Redesigning a nanobody against a ComGF family protein

A helical glutamate, a charged residue amid proline, valine and leucine side chains, marks this site on a ComGF family competence protein from Psychrobacillus. The sequence used may be just one domain of the protein. All structures and binding outcomes here were computed, with no affinity experiment behind them.

Target sequence: MVLIMWSLYTTEKKVTDPQEVEWGLFIQYVEAYLNNVDSIMVQKSQPGIRFIKEGEEFDVEYASNVIRKQKNRLGNEPLLLNVQALKVSMEGQNITFFVTFFNGQQKEHTMYVTYSK

Starting nanobody sequence: QVQLVESGGGLVQAGGSLRLSCAASGYTSSIFAMGWFRQAPGKEREGVAAMRDAFGLTLYADSVKGRFTISRDKGKNTVYLQMDSLKPEDTATYYCAALASDPSGYWGYQWGQGTQVTVSS

Structure prediction before any mutation:
Amino acid sequence: MVLIMWSLYTTEKKVTDPQEVEWGLFIQYVEAYLNNVDSIMVQKSQPGIRFIKEGEEFDVEYASNVIRKQKNRLGNEPLLLNVQALKVSMEGQNITFFVTFFNGQQKEHTMYVTYSK
Amino acid sequence: QVQLVESGGGLVQAGGSLRLSCAASGYTSSIFAMGWFRQAPGKEREGVAAMRDAFGLTLYADSVKGRFTISRDKGKNTVYLQMDSLKPEDTATYYCAALASDPSGYWGYQWGQGTQVTVSS
């Protein structure tokens, strides 16, 4: 799925900006984690998501000019850099990230969440 | 602060192979991602391949999937582009790019000077 998304993106528009490549890597990373989650929510106290996967808690959230991942509320793995703002919304199984970078560019992507059974 | 030096370009017949290298040198606090872009005369620069960290994700342009492979040395800030089954349309200047921290702690894109790849029919 991630390779298909990269292909569709590059087929529709040639990637001329390394920030587009960074965005693609970020999306690929997050989507790989959103398969077979136990539960997921949009965070209320800060922009991001919290999900449980295989009994472990993960956060993907805005913090200090980046989008970062935490596992069991520990760590600070940066996933996307130079982020000015993040908005997250969820409708059904679709989660949409809206990101504004410090250079003023805005990017949006909707990811599909699948649940474990 | 980071200098990127490409090598491995050259002239090759269609169907042949080349391996490009990009070494990061100079002061380096961290490199978040590295990749390759290419530009032929009169055309827009396009992304070719990218990867994030050791064991990280990789991305490829459709035009090179199955023919090009990006990889990285363990313990070194060097990325490679193995280019197989080369076609005349792969002729371009190939640029290494890195998303790296600067001395002030901000992340920015760094570029190499480029290496020429020419594929003859």

Numbering runs sequentially along each chain, without an antibody scheme. The glutamate, target Glu22, lay in a helical stretch with Pro18, Val21, Leu25, Gln28 and Tyr29. Nearby were a target strand carrying Glu77, Pro78 and Leu79, and a loop carrying Leu81 and Asn82. The nanobody met them with its CDR loops and part of its framework. Each round made replacements in the best design so far and was compared with it.

Round 1. L57Q/Y109A was predicted to impair binding. In the binder, CDR2 Leu57 had rested against target Gln28 and Tyr29, while CDR3 Tyr109 had covered target Pro18 and Gln19 and hydrogen-bonded to Glu22 and the Gln19 backbone. Alanine offers neither ring nor hydroxyl, a plausible cost, but the variant could not be placed reliably. The starting design was kept.

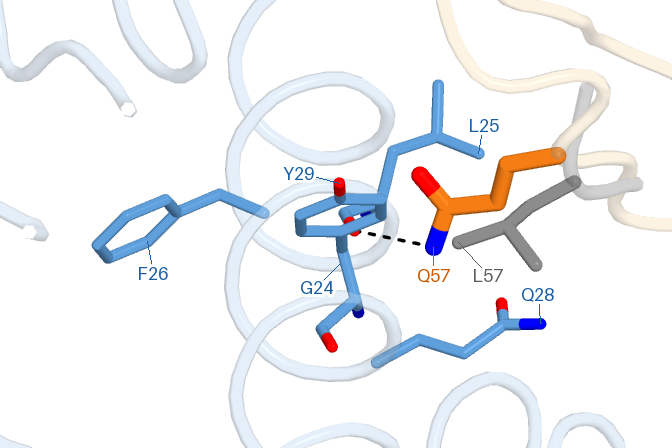
L57Q near target Leu25, Gln28 and Tyr29, with the old side chain gray, the new one orange and target residues blue. These views use one predicted model apiece and draw its polar contacts as dashes; the description keeps to bonds found in a majority of the models.

Round 2. With F32I/M51L, the nanobody was expected to be a weaker binder, and both replacements were dropped. Its CDR1 Phe32 had lain on target Pro78, Leu79 and Leu81, whereas CDR2 Met51 only grazed target Leu25. Isoleucine may cover that nonpolar patch less fully than a ring, though the new pose was too uncertain to tell.

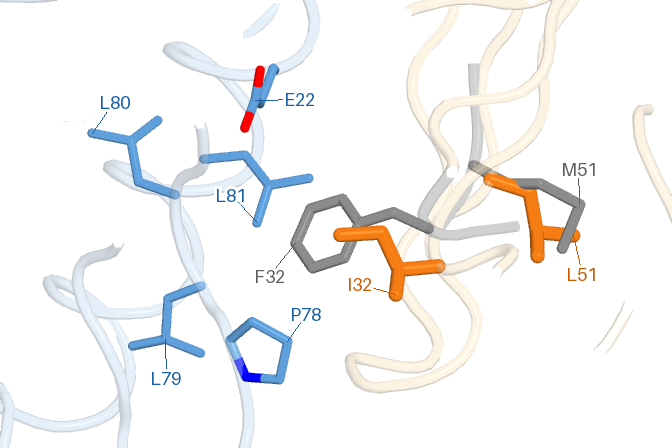
F32I/M51L beside target Pro78, Leu79 and Leu81.

Round 3. R52A/L99I was expected to hurt and was not kept. The binder's CDR2 Arg52 had formed a salt bridge with target Glu77, hydrogen-bonded to the Pro78 backbone and leaned on Leu79. Its CDR3 Leu99 had touched target Glu22 and Leu81. No dependable pose emerged, but an alanine methyl cannot supply arginine's charge or reach.

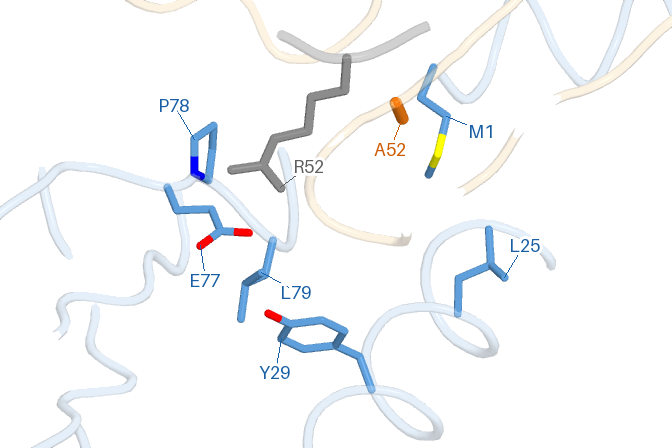
R52A with target Glu77, Pro78 and Leu79.

Round 4. The modelled interface deteriorated with F32L/M51Y, so the starting design stayed. Leucine kept binder position 32 hydrophobic but removed the flat ring from target Pro78, Leu79 and Leu81. Tyrosine added bulk where Met51 had hardly met the target. Either could have been responsible, and the binding arrangement was unresolved.

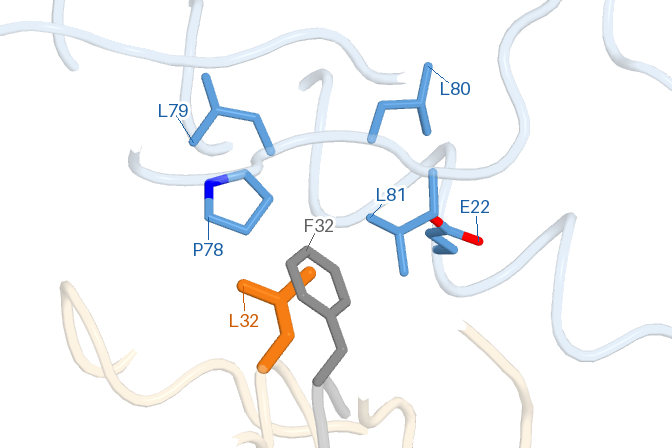
F32L next to target Pro78, Leu79 and Leu81.

Round 5. F32R/T58F was predicted to bind more weakly and was set aside. It introduced a charge where the binder's Phe32 had faced nonpolar strand and loop residues, and a large ring at CDR2 Thr58, whose backbone had hydrogen-bonded to target Gln28. A mismatch in polarity or size was plausible, but no trustworthy pose was available to check.

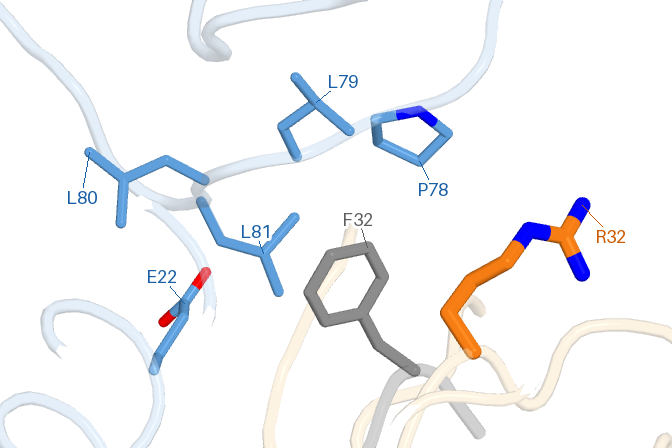
F32R alongside target Glu22, Pro78, Leu79 and Leu81.

Round 6. L57R/Y109E was predicted to impair binding and was discarded. It charged the binder positions that had packed against target Gln28 and Tyr29, and against Pro18 and Gln19. A glutamate replacing Tyr109 might repel target Glu22, the tyrosine's hydrogen-bond partner, although the variant's placement remained doubtful.

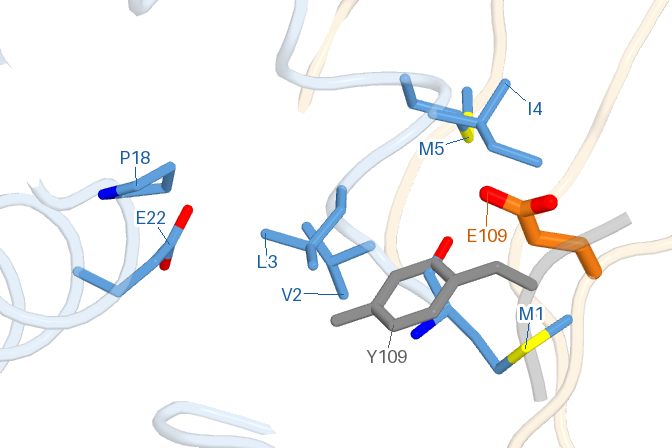
Y109E with target residues including Pro18 and Glu22.

Round 7. With A33F/L59F, the modelled interface improved greatly. The binder's CDR1 Ala33 had scarcely reached target Leu25, but Phe33 packed on Pro18, Val21 and Glu22. In CDR2, Leu59 had touched target Trp6, Gly24 and Leu25, whereas Phe59 turned to Val15 and Val21. Binder Phe32 also gained target Glu22 and binder Phe55 gained Glu77, while Tyr109 lost its bond to the target Gln19 backbone. The rings probably buried more nonpolar surface around Val21, though their shares could not be separated. This became the best design so far.

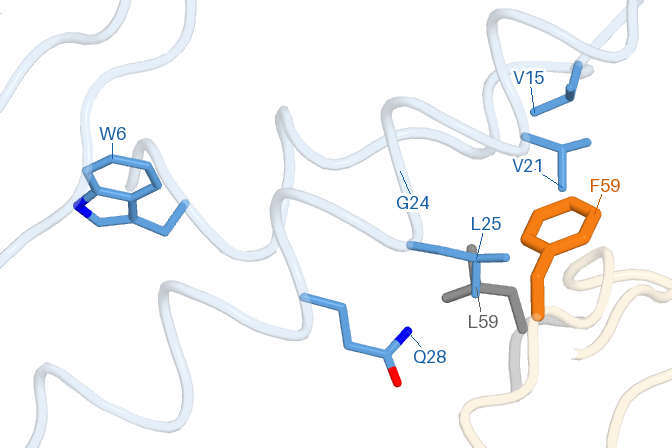
L59F among target Trp6, Val15, Val21 and Leu25.

Round 8. L57P/W107S was expected to help, and both replacements were carried forward. Binder Pro57 kept leucine's contacts with target Gln28 and Tyr29 and added Leu25. In CDR3, Ser107 gave up tryptophan's packing on target Leu81 but retained the backbone hydrogen bond to Asn82. Nearby, the backbones of binder Ser104 and Gly105 bonded to target Asn65 and the Asn82 backbone, respectively, and binder Tyr106 met target Phe102. Binder Phe33 lost target Pro18 and Glu22, and Phe55 lost Tyr29. Proline may have stiffened CDR2, or the smaller serine may have let CDR3 settle closer.

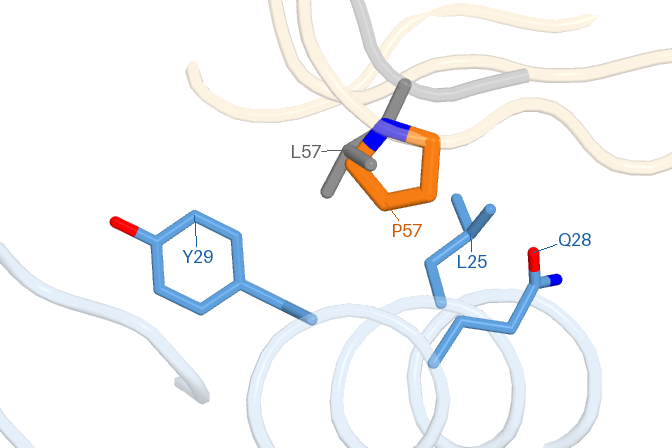
L57P against target Leu25, Gln28 and Tyr29.

Round 9. F59L/Y109S was predicted to bind far more weakly and was rejected. Binder Leu59 returned to target Gly24 and Leu25, abandoning Val15 and Val21. Ser109 still touched target Pro18 but lost the tyrosine's hydrogen bonds and Gln19 packing. Extra contacts from binder Phe33 and framework Phe37 apparently could not compensate for the missing rings.

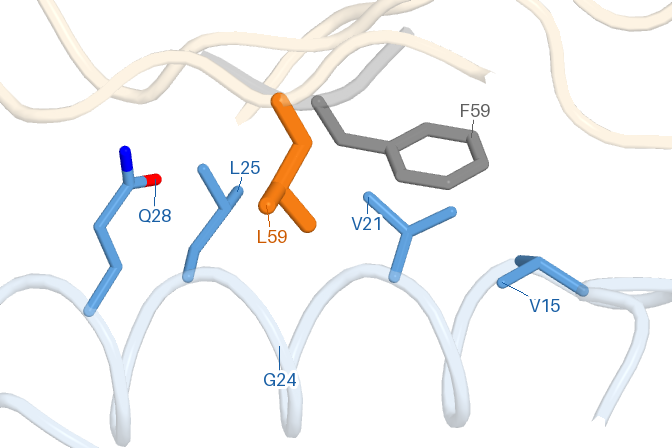
F59L with target Val15, Val21, Gly24 and Leu25.

Round 10. T58I/S107T left predicted binding essentially unchanged and was not adopted. Binder Ile58 only brushed target Leu25 and Gln28, without the backbone hydrogen bond that Thr58 had made to Gln28. Thr107 preserved the bond to target Asn82, as a main-chain interaction often can after a side chain changes. Both positions seemed tolerant, unless opposing effects cancelled.

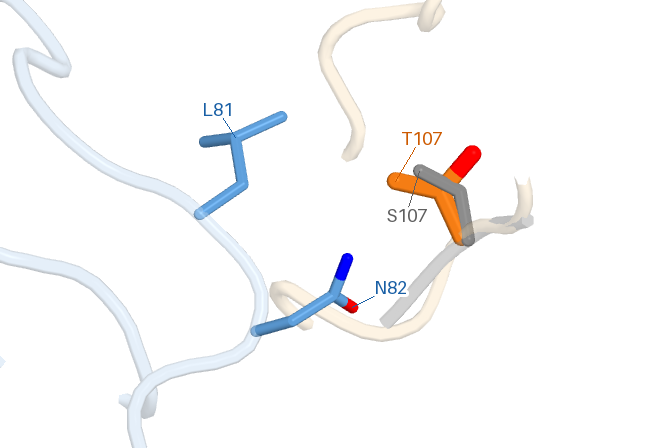
S107T beside target Leu81 and Asn82.

Round 11. R52G/Y109R was expected to hurt badly and was dropped. Glycine removed the binder side chain that paired with target Glu77 and packed on Leu79. Arginine at 109 could in principle pair with target Glu22, but lacks the aromatic ring that had covered Pro18 and Gln19. With the pose uncertain, no such pairing could be established.

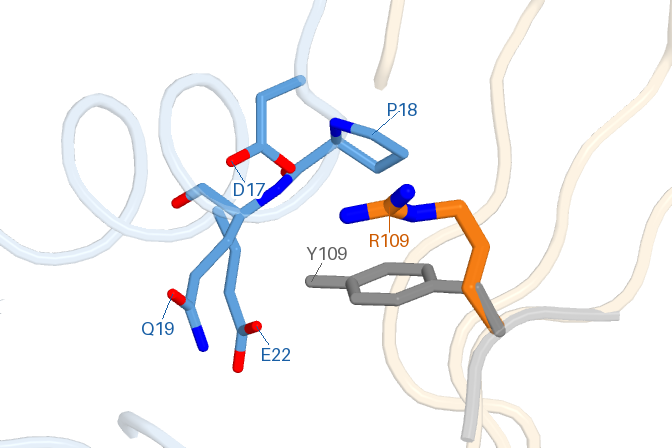
Y109R, laid onto the earlier design's pose, near target Pro18, Gln19 and Glu22.

Round 12. The modelled interface deteriorated sharply with P57W/F59I, and neither was retained. Binder Trp57 kept target Gln28 and Tyr29 but traded Leu25 for Ala32. Ile59 left target Val15 and Val21 for Trp6, Leu8 and Leu25. Binder Phe55 and Tyr106 also gained contacts, so more touching did not mean a better prediction. As in round 9, an aliphatic residue at 59 missed the valines, which may have contributed.

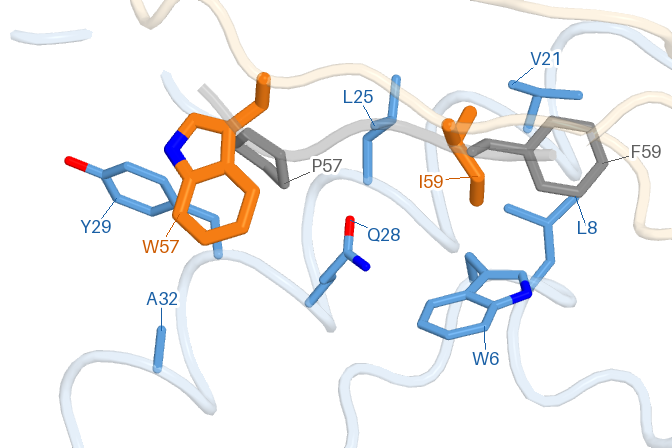
P57W/F59I among target Trp6, Leu8, Val21, Leu25, Gln28, Tyr29 and Ala32.

Round 13. L99M/Y109N was expected to be a much weaker binder and went no further. Binder Met99 kept leucine's contact with target Leu81 and added Glu22, and Phe33 regained target Pro18 and Glu22. Asn109, however, held only Pro18, losing Gln19 and the hydrogen bonds. Asparagine was probably too short to do tyrosine's job, despite being polar.

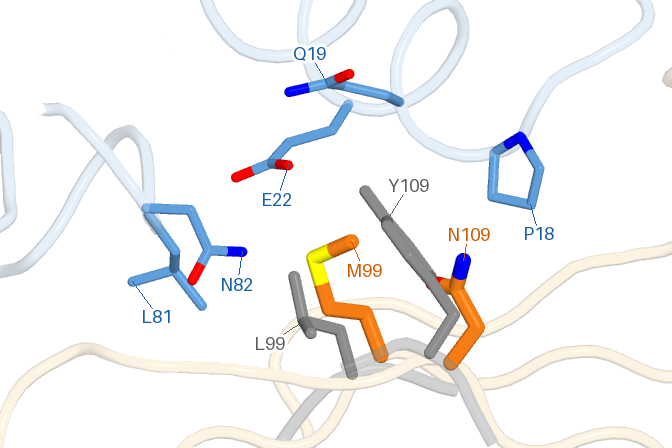
Y109N/L99M with target Pro18, Gln19, Glu22 and Leu81.

Round 14. M34W/F55R was predicted to improve binding and became the best design so far. Binder position 34, in CDR1, made no consistent target contact as methionine or tryptophan. In CDR2, Phe55 had no lasting contact by this stage, and Arg55 merely skimmed target Tyr29. Neighbouring binder Phe33 regained packing on target Glu22, hinting at an indirect effect on loop shape, but the contacts did not really explain the gain.

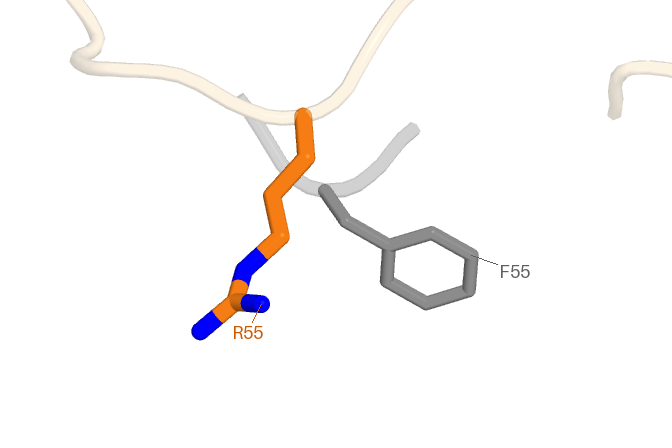
F55R, with the old binder laid onto the new pose and no target residue close enough to be drawn.

Round 15. F32I/Y109D was predicted to impair binding severely and was discarded. The binder lost the ring spanning target Glu22, Pro78, Leu79 and Leu81, along with the ring over Pro18 and Gln19. Aspartate could also bring a like charge near Glu22. These explanations stayed tentative because the complex could not be modelled with confidence.

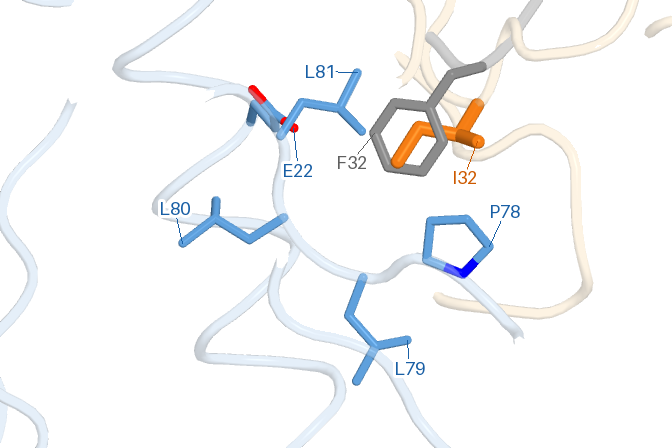
F32I near target Glu22, Pro78, Leu79 and Leu81.

Round 16. With G105D/Y109A, the nanobody was predicted to bind much more weakly, so both were dropped. Binder Asp105 lost glycine's backbone bond to target Asn82, perhaps because the loop needed glycine's conformational freedom. Ala109 retained target Pro18 but not Gln19 or the Glu22 hydrogen bond. Other contacts shifted too, with binder Phe32 leaving target Glu22, Arg52 leaving Tyr29, and Leu99 trading Leu81 for Gln19.

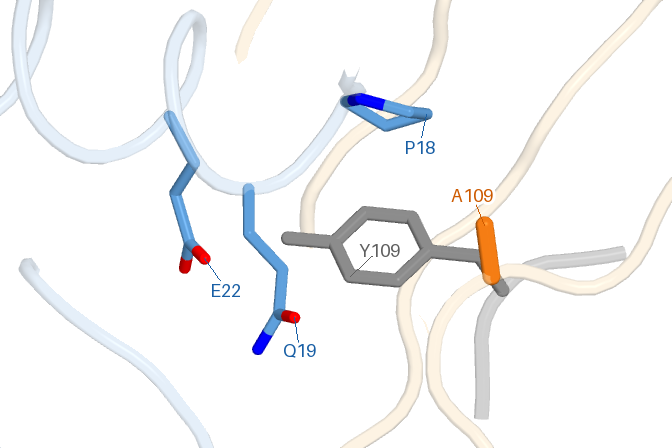
Y109A beside target Pro18, Gln19 and Glu22.

Round 17. F32R/R52W caused a large deterioration in the modelled interface and was not kept. Of the phenylalanine's partners, binder Arg32 retained only target Leu81. Trp52 packed on target Leu79 but lacked arginine's Glu77 salt bridge, Pro78 backbone bond and Tyr29 contact. The backbone bonds from binder Ser104 and Gly105 also vanished. Exchanging where the ring and the charge sat apparently suited this surface poorly.

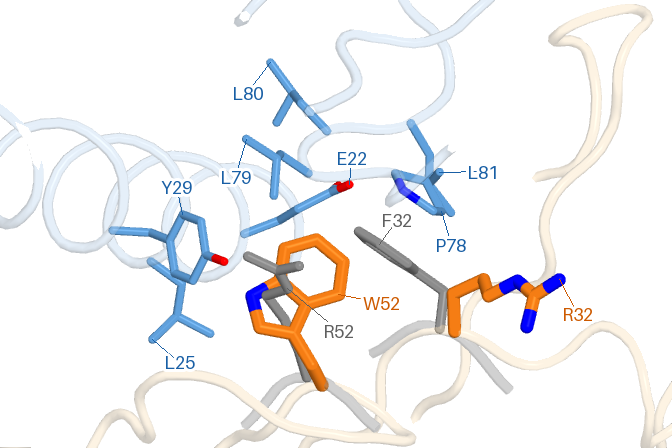
R52W/F32R with target Glu22, Tyr29, Pro78, Leu79 and Leu81.

Round 18. F32Y/F33Y was expected to hurt greatly and was rejected. Binder Tyr32 gained a hydrogen bond to target Glu22 but lost Pro78 and Leu79. Tyr33 kept target Val21 and Leu25 but lost Glu22, and framework Phe37 left target Asp17. The added hydroxyls may have displaced the rings, costing more in packing than the new bond returned.

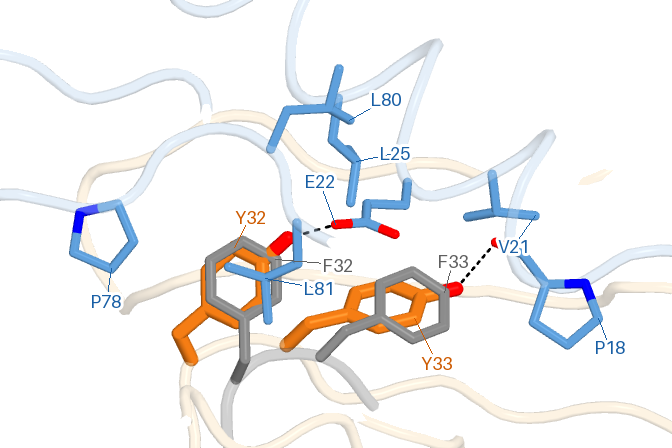
F32Y/F33Y among target Val21, Glu22, Leu25, Pro78 and Leu81.

Round 19. L99T/S104D was expected to be a weaker binder and was not adopted. Binder Leu99 had packed on target Leu81, which the shorter, more polar threonine hardly reached. Asp104 lost serine's backbone bond to target Asn65. Binder Arg52 gained target Leu25, but this seemingly did not offset the looser CDR3.

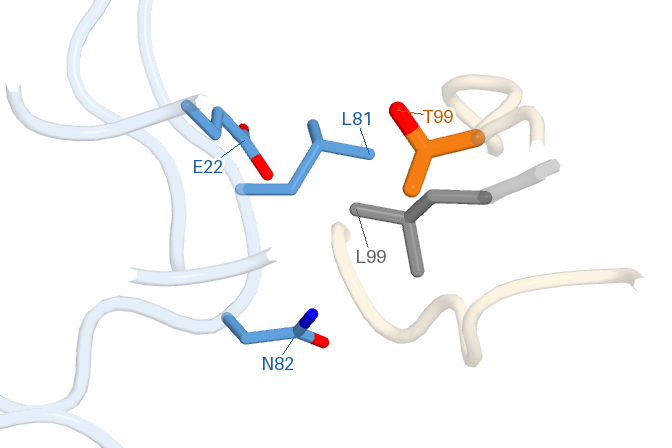
L99T near target Glu22, Leu81 and Asn82.

The best design overall came from round 14 and carried A33F/M34W/F55R/L57P/L59F/W107S. It had a confidently modelled interface and was predicted to bind far more tightly than the starting nanobody.

Final nanobody sequence: QVQLVESGGGLVQAGGSLRLSCAASGYTSSIFFWGWFRQAPGKEREGVAAMRDARGPTFYADSVKGRFTISRDKGKNTVYLQMDSLKPEDTATYYCAALASDPSGYSGYQWGQGTQVTVSS

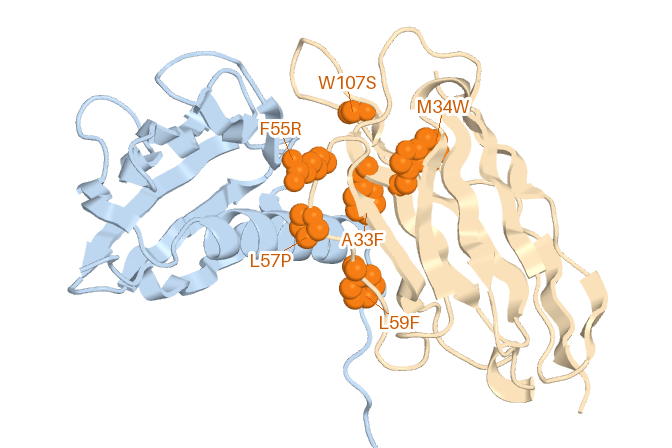
The whole final complex, with the target pale blue, the binder pale orange and side chains that differ from the start as orange spheres.

Because replacements always came in pairs, what this target wants had to be inferred from recurring patterns. The predictions favored aromatic cover for its nonpolar surface: binder Phe32 on target Pro78, Leu79 and Leu81, Phe33 on Val21 and Leu25, and Phe59 on Val21. Binder Tyr109 combined a ring over target Pro18 with a hydrogen bond to Glu22, and Arg52 supplied a long, positive partner for target Glu77. Every variant replacing Phe32, Arg52 or Tyr109 fared worse.

Around that core, the predictions favored a compact binder Pro57 against target Leu25, Gln28 and Tyr29, and Leu99 against target Leu81. They also favored small residues at binder positions 104, 105 and 107, whose backbones bonded to target Asn65 and Asn82. Framework Phe37 and Trp111 covered target Pro18, and Glu46 paired with target Lys14, though none was varied. The changes to avoid, by these predictions, were shrinking or charging the key rings, adding hydroxyls to both CDR1 phenylalanines, removing the charge at 52, and placing acidic residues at 104, 105 or 109.